# Reshaping a minibinder along a strand edge and its neighboring helix

The surface this binder covers has two parts: the edge of a β-strand, whose backbone offers hydrogen bonds, and a largely nonpolar helix face beside it. Both belong to the anaerobic ribonucleoside-triphosphate reductase activating protein of Pseudomonas aeruginosa.

Target sequence: RRQGVLQAVVYSGGDATLQAALGDAMRTVRELGFRVGLHSAGINPRAFARVLAQSDWVGFDVKAPAEDVAAITGVDGSGAANWRSLECLLDSGVAYECRTTVHWRLFDSERLWRLATRLREMGVERFAVQLARPARQLDPQLLAKPAPQGAAQLWRELEELFPAFELRDA

Starting binder, 65 residues: MRYVLIVEAEDGDNIVTIYKSVKSREEAVRFIREELGVLIDIFRKPGLPGLRVTRITLIPESEFN

Predicted complex (target, then binder):
Amino acid sequence: RRQGVLQAVVYSGGDATLQAALGDAMRTVRELGFRVGLHSAGINPRAFARVLAQSDWVGFDVKAPAEDVAAITGVDGSGAANWRSLECLLDSGVAYECRTTVHWRLFDSERLWRLATRLREMGVERFAVQLARPARQLDPQLLAKPAPQGAAQLWRELEELFPAFELRDA
Amino acid sequence: MRYVLIVEAEDGDNIVTIYKSVKSREEAVRFIREELGVLIDIFRKPGLPGLRVTRITLIPESEFN
């Protein structure tokens, strides 16, 4: 609940949790009266777990179902790391939102539904889908695949599956 | 009318964003002059790359939400 004064520091970027002294900085910032948010995919679960106690809120990036993550990231083992960090987040009790960026060149409806059901089975209650905007930054010949047939139904089903679901259009 | 002061900074390859609700432009200037440096100094510790402020924005609070 806001106290009528917003003051917050948010850490983001791909590898923030890999900085060894980050937890101490987060603690000091909180001691000054700021809320501390963290956006992370938890690419190193041990490092991620270490800073959770100093986080007031986490925006957690879930890349794909665990078995599919390496194909997206190009890094072996990245699925196990991503999903292990999700377990740590859920066990910690820290306020959170799980988020997935959807590029229709990398996802189809089945992959997204499989991801969502696994998140819900783990007890995830807050889930957001961010639709990517590659057309703004990419050659039109490389544009994202159009949304699959039945996407509107998919969004409704996701809204029913989670207590708090949000669709974010670029 | 209230505003949100948004200070964007780089911490090596990562981004640190500071949000502060203020009642006026004068309060925003006071925060920048008197308090922002304390936050920046936290990141000068060994093991951190240090903050480099890249952008400062002041917007009405209604546009922030």

The binder's second strand pairs with the target's edge, with binder I15, T17, Y19 and S21 making backbone hydrogen bonds to target S12, V10, A8 and L6. The binder's helix lays F31, L39, I42 and F43 across a patch that includes target Y11, A25, T28, V29 and F34.

All structures here are models, and every verdict on binding is a prediction computed from them, not a measurement. Each trial mutates the reference, meaning the best design so far.

## Trial 1: Y19→F and E61→T

What happens when a strand tyrosine loses its hydroxyl and a loop glutamate becomes threonine? Predicted affinity falls sharply. Binder F19 keeps the tyrosine's backbone bond to target A8 and its contacts with A8 and V10, and it also reaches L6. Binder position 61 has no steady contact in either form. Binder L48 loses target A21, but these small shifts hardly explain the drop.

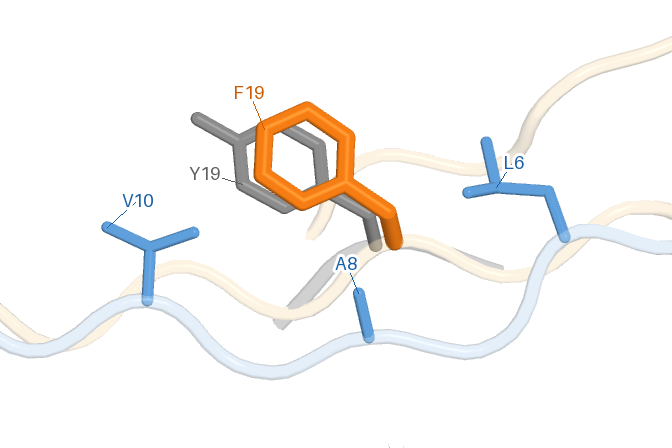
Y19→F beside target L6, A8 and V10, with the old side chain gray, the new one orange and the target's residues blue. Throughout, dashed lines are the polar contacts of just the one model drawn; the description keeps to bonds found in a majority of the models.

## Trial 2: K20→E

How does a charge reversal on the pairing strand fare? It is disfavored by the calculation. Binder K20 hydrogen-bonds to target Q7, whereas E20 forms a salt bridge with target R2, as does binder E35. Meanwhile, binder S21 stops resting against target L6. The new charge pairs apparently do not repay what is lost along the strand.

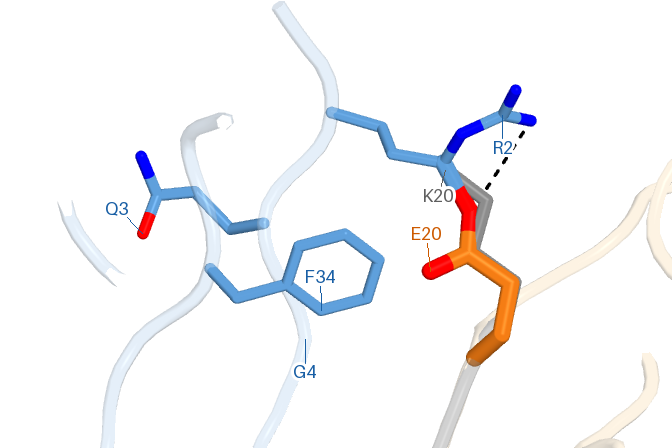
K20→E near target R2, Q3, G4 and F34, with the old binder laid onto the new pose.

## Trial 3: R2→T, D11→S and K20→D

What about aspartate at position 20, with two small polar residues elsewhere? Predicted binding is greatly reduced, and the binder can no longer be placed reliably. Of the three binder residues replaced, only K20 has a steady partner, target Q7. That makes K20→D the natural suspect, though it is not isolated here.

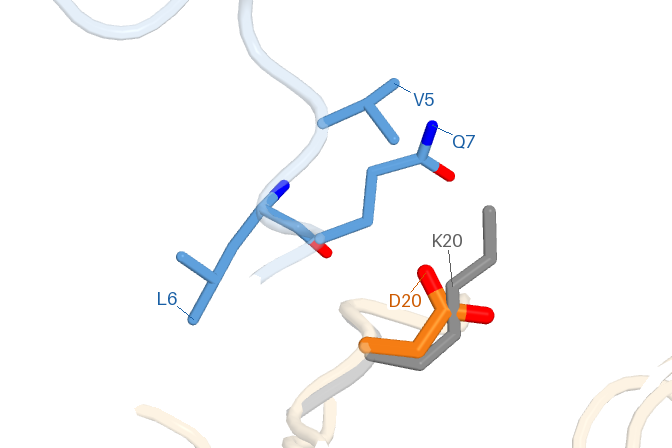
K20→D near target V5, L6 and Q7, with the variant laid onto the earlier design's pose.

## Trial 4: R2→F, T17→V and F64→Y

Do new rings near the binder's ends and a valine in its strand matter? Predicted binding is essentially unchanged, so the reference stays. Binder F2 gains contact with target Q3 and G4, and binder Y64 settles against target L6, which F64 only grazes. Binder V17 retains the bond to target V10, which needs only backbone atoms. Extra contact at the rim brings no net gain here.

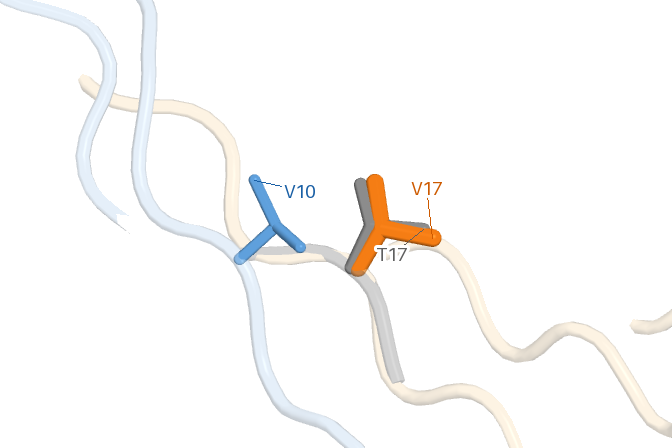
T17→V opposite target V10.

## Trial 5: K20→R and L39→R

What follows from putting arginine in both strand and helix? The pair is expected to reduce affinity severely, and no dependable bound arrangement emerges. In the reference, binder K20 bonds to target Q7, and binder L39 lies against target V29 and F34. K20→R preserves the charge, while L39→R brings one to a greasy patch and seems the likelier problem.

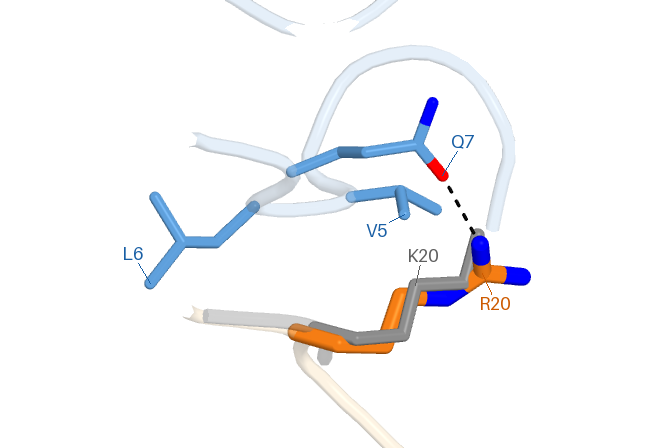
K20→R near target V5, L6 and Q7.

## Trial 6: Y19→I and L39→S

How do smaller side chains do at these two positions? The calculation strongly disfavors them and leaves the binder's placement uncertain. The mutations remove both the ring covering target A8 and V10 and the leucine covering target V29 and F34. Lost nonpolar surface is a plausible cause, at either site or both.

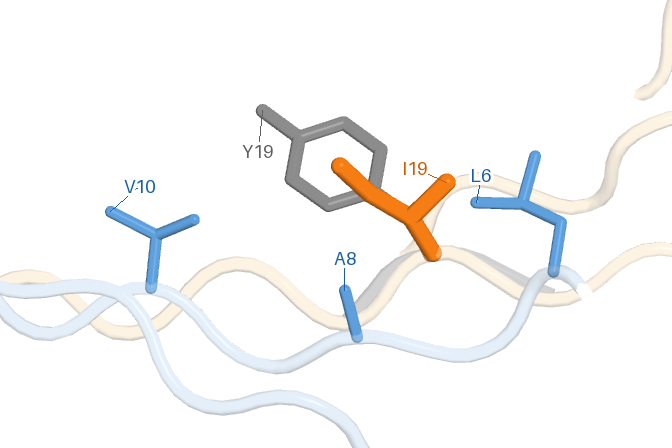
Y19→I beside target L6, A8 and V10.

## Trial 7: D11→N, F31→Y and L48→E

What if two nonpolar contact residues turn more polar while an aspartate loses its charge? Predicted affinity falls steeply, with no trustworthy complex to inspect. In the reference, binder F31 meets target F34, binder L48 meets target A21 and L22, and binder D11 has no steady partner. A hydroxyl or carboxylate may be costly to bury there, but the effects cannot be separated.

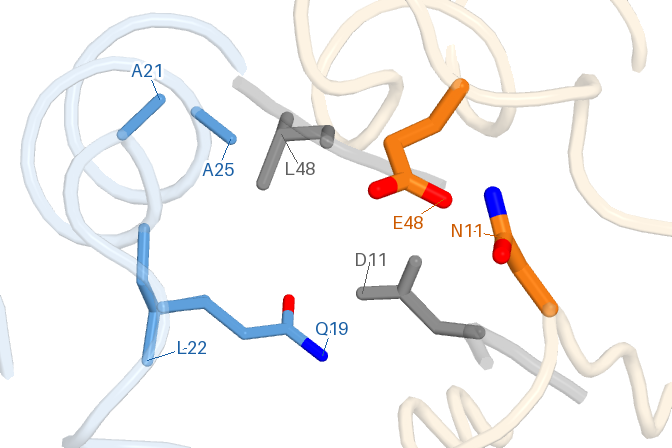
L48→E and D11→N with target Q19, A21, L22 and A25, the variant laid onto the earlier design's pose.

## Trial 8: Y19→A and K20→S

What does trimming two neighboring strand residues do? Predicted binding is much reduced. Binder A19 keeps the backbone bond to target A8, and binder S20 still bonds to target Q7, but the ring's contacts with target A8 and V10 vanish. This suggests that strand pairing needs side-chain cover as well as hydrogen bonds.

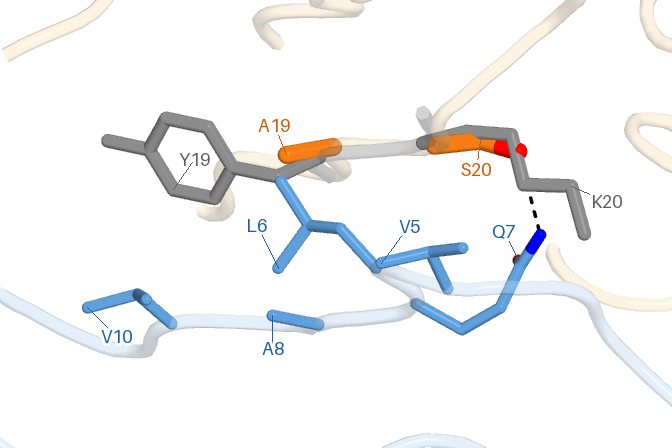
Y19→A and K20→S along target V5, L6, Q7, A8 and V10.

## Trial 9: V4→A, D11→N and N14→D

Does it matter if a negative charge moves from position 11 to 14 while a valine shrinks? Predicted affinity holds about level, and the mutations are not kept. Binder N14 bonds to the backbone of target D15 and touches A16, whereas D14 bonds to target Y11 and the G14 backbone. Binder A4 loses the valine's contact with target L6, and position 11 stays unengaged. A gain and a loss could be canceling.

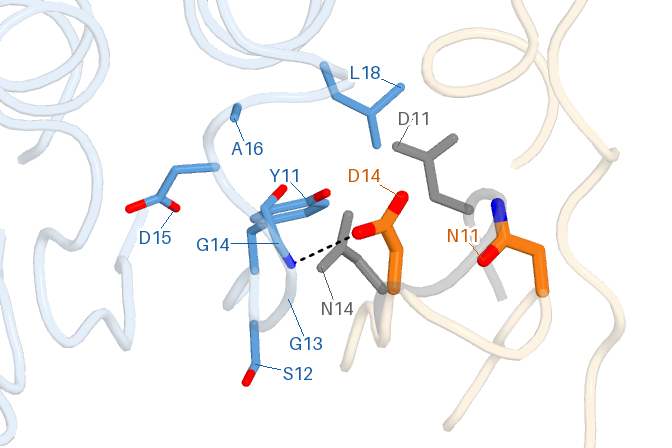
N14→D and D11→N with target Y11 through A16 and L18.

## Trial 10: Y19→F and E63→D

How does phenylalanine at 19 fare alongside a shortened loop acid? The calculation shows no real preference, leaving the reference in place. Binder F19 reproduces the tyrosine's backbone bond to target A8 and its cover of A8 and V10. Neither acid at binder position 63 holds on to the target.

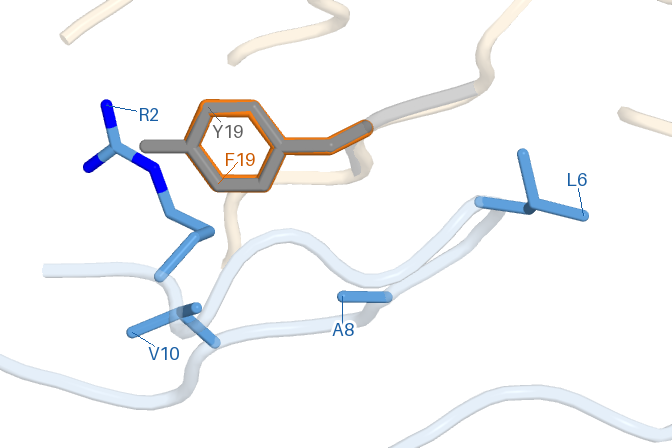
Y19→F with target R2, L6, A8 and V10.

## Trial 11: Y19→F

And what does the same mutation do alone? Predicted binding is about unchanged, and tyrosine stays. Binder F19 still bonds to target A8 through its backbone and leans on V10, so the hydroxyl looks dispensable. The drop in trial 1 therefore probably involves E61→T, alone or in combination, for reasons the contacts do not reveal.

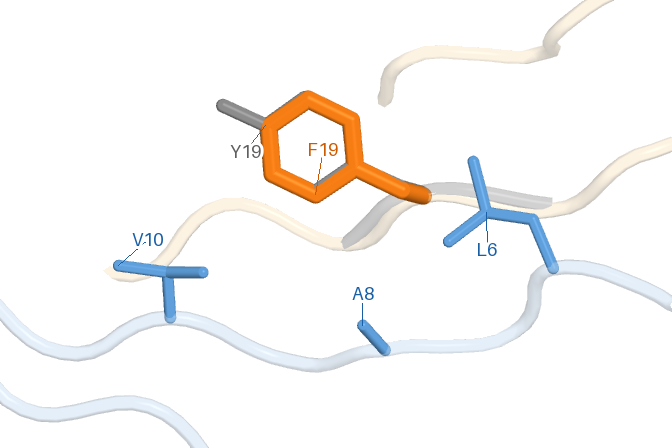
Y19→F against target L6, A8 and V10.

## Trial 12: N14→D

What does aspartate at 14 do by itself? Predicted affinity rises, and this variant becomes the reference. Binder D14 trades the asparagine's contacts with target D15 and A16 for hydrogen bonds to target Y11 and Q19, both able to donate to a carboxylate. Binder F43 also gains target V9 and L22, while binder L48 loses A21. The benefit may come from this wider adjustment, and the companion mutations in trial 9 seem to mask it.

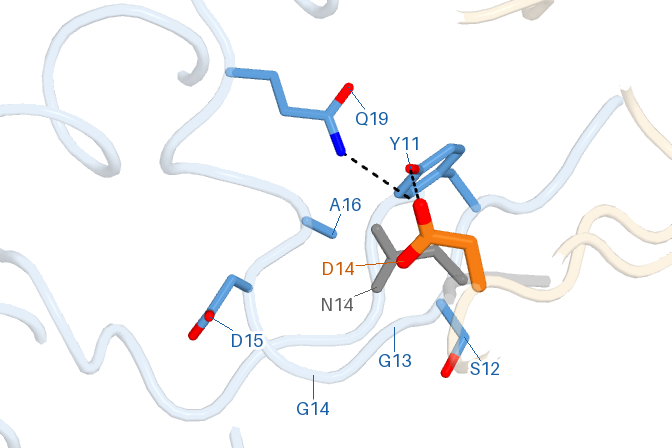
N14→D among target Y11 through A16 and Q19.

## Trial 13: I15→S and L39→Y

What comes of a smaller strand residue and a larger helix residue? Together they are expected to reduce affinity greatly. Binder S15 preserves the backbone bond to target S12, and binder Y39 keeps the leucine's contact with target F34 while adding L32. The contacts offer no clear explanation. Tyrosine might fit awkwardly, or serine might support the strand less well than isoleucine.

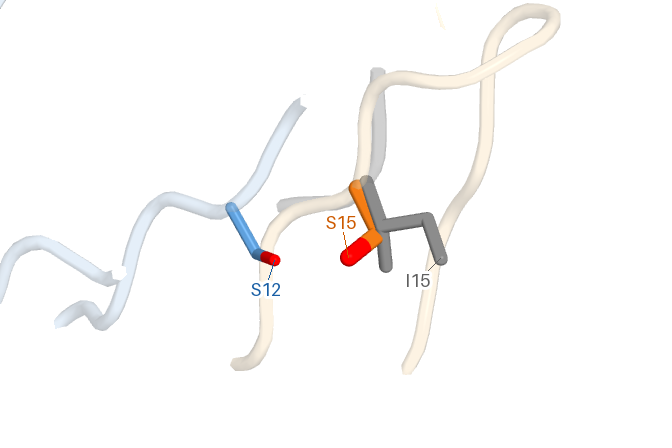
I15→S opposite target S12.

## Trial 14: I18→V and F43→H

How does the interface take a shorter strand residue and a polar ring in the helix? Predicted binding is improved, and both mutations are carried forward. Binder V18 touches target V9, as isoleucine does. Binder H43 gives up the phenylalanine's contacts with target V9, L22, A25 and V29, but stays against Y11 and hydrogen-bonds to it. Binder D14 lets go of that tyrosine, and binder L39 picks up target V29. Histidine may suit a partner that is both aromatic and polar, although its contribution is not isolated.

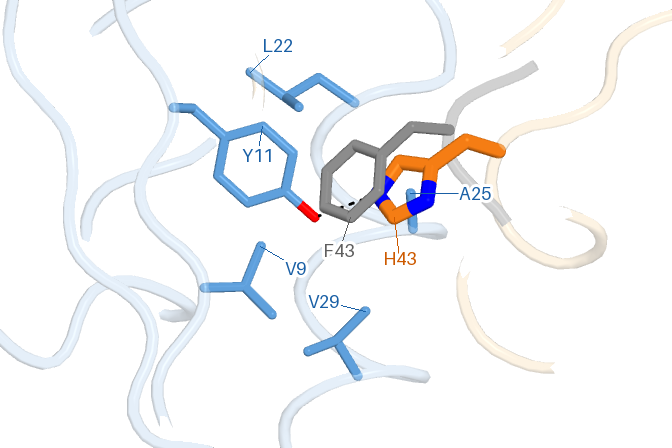
F43→H amid target V9, Y11, L22, A25 and V29.

## Trial 15: A9→L, I15→K and P46→Y

What happens when two strand mutations accompany a tyrosine in the loop after the helix? The trio is favored by the calculation and joins the reference. Binder P46 has no steady contact, but Y46 spreads over A21, D24 and A25 on the target helix, where small alanines plausibly leave room for a ring. Binder K15 keeps the backbone bond to target S12 without the isoleucine's contact with G13, and binder position 9 stays out of steady contact. Binder L39 and I42 both lose target V29. The tyrosine is the most visible gain, but credit belongs to the set.

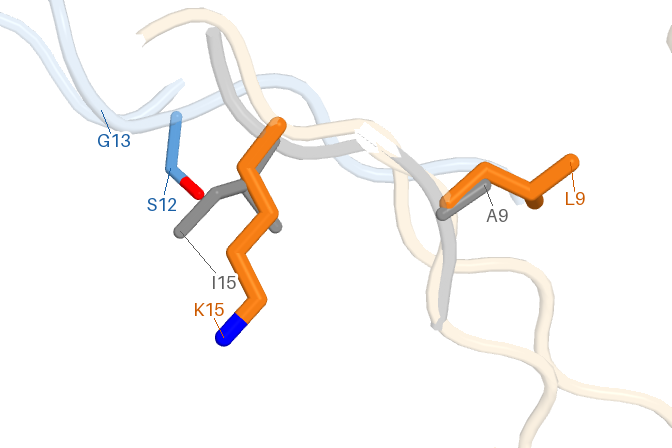
I15→K and A9→L with target S12 and G13.

## Trial 16: D13→E

Does lengthening a loop acid make a difference? Predicted affinity barely moves, so aspartate stays. Binder D13 and E13 make the same backbone hydrogen bond with target G14, which presumably does not depend on side-chain length.

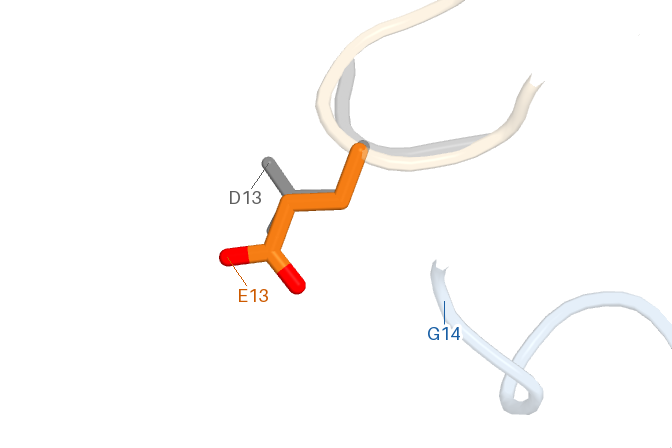
D13→E beside target G14.

## Trial 17: D14→N, V18→I and D41→N

What if two earlier mutations are reversed and a helix acid is neutralized? Predicted binding is roughly unchanged, and the reference stands. Binder N14 loses the hydrogen bond to target Q19 and only brushes that region. Either residue at binder position 18 just skims target A8, V9 and F34, and binder position 41 has no steady partner. Aspartate at 14 may matter less now that binder H43 engages target Y11, though D41→N could be hiding a cost.

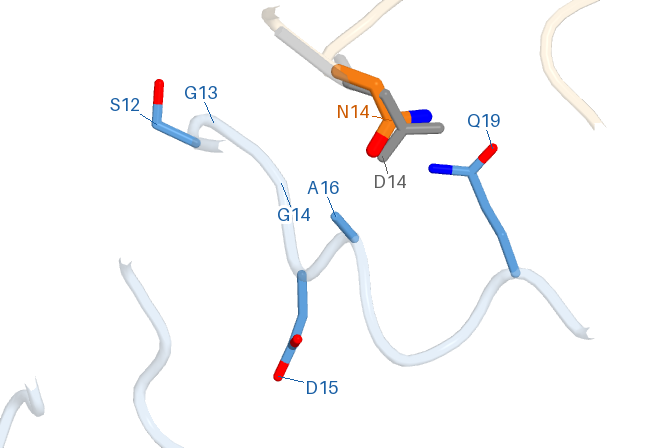
D14→N near target S12 through A16 and Q19.

## Trial 18: K15→N, K20→F and F31→E

How does replacing two lysines combine with an acid in the helix? Predicted affinity falls, and the set is dropped. Binder N15 keeps the backbone bond to target S12. Binder F20 abandons target Q7 for F34, while binder E31 leaves target F34 for a salt bridge with target R2. Elsewhere, some nonpolar contacts appear, but binder D14 loses target Q19 and binder I42 loses target A25. As in trial 2, a salt bridge to that arginine seems unable to offset the losses.

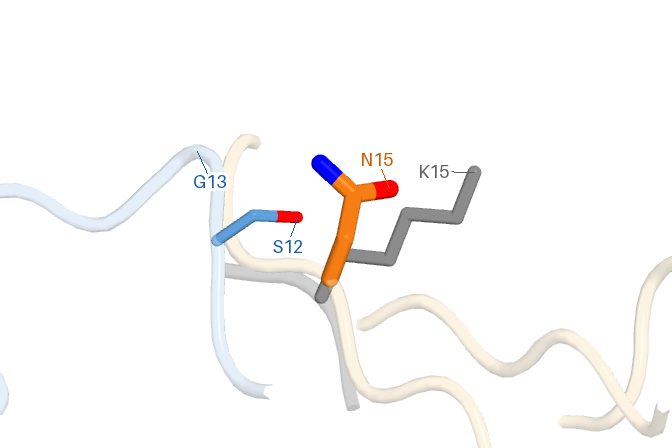
K15→N beside target S12 and G13.

## The resulting design

The best design is the one from trial 15, with predicted binding greatly improved over the start. It carries A9→L, N14→D, I15→K, I18→V, F43→H and P46→Y, and its interface is modeled with confidence.

Final sequence: MRYVLIVELEDGDDKVTVYKSVKSREEAVRFIREELGVLIDIHRKYGLPGLRVTRITLIPESEFN

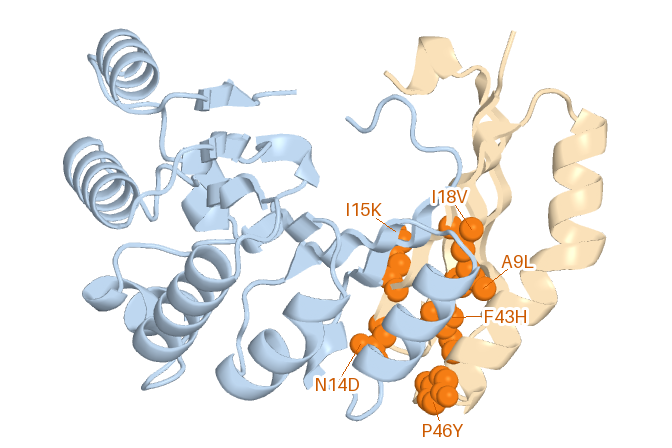
The whole final complex, with the target pale blue, the binder pale orange and side chains that differ from the start as orange spheres.

## What this target wants from a binder

The predictions favor a paired backbone, with binder positions 13, 15, 17, 19 and 21 bonded to target G14, S12, V10, A8 and L6. Side chains at 13, 15 and 17 have some freedom, while binder V16 supplies nonpolar contact with target Y11. Position 19 does best with an aromatic ring over target V10, either tyrosine or phenylalanine. Lysine at 20, bonded to target Q7, is preferred in every comparison made, and aspartate at 14, near target Q19, helps in some settings.

Beside the strand, the favored binder keeps nonpolar F31 and L39 against target F34, and I42 against target A25 and T28. It also offers H43 to target Y11 and lays Y46 across target A21, D24 and A25, though each of these arrives with other mutations.

The calculations argue against acids at binder position 20, loss of the ring at 19, and trading existing contacts for a salt bridge to target R2. They also disfavor every variant with a more polar residue at binder position 31, 39 or 48. Apart from K20→E, these warnings rest on combined mutations, so they are less certain for any single position.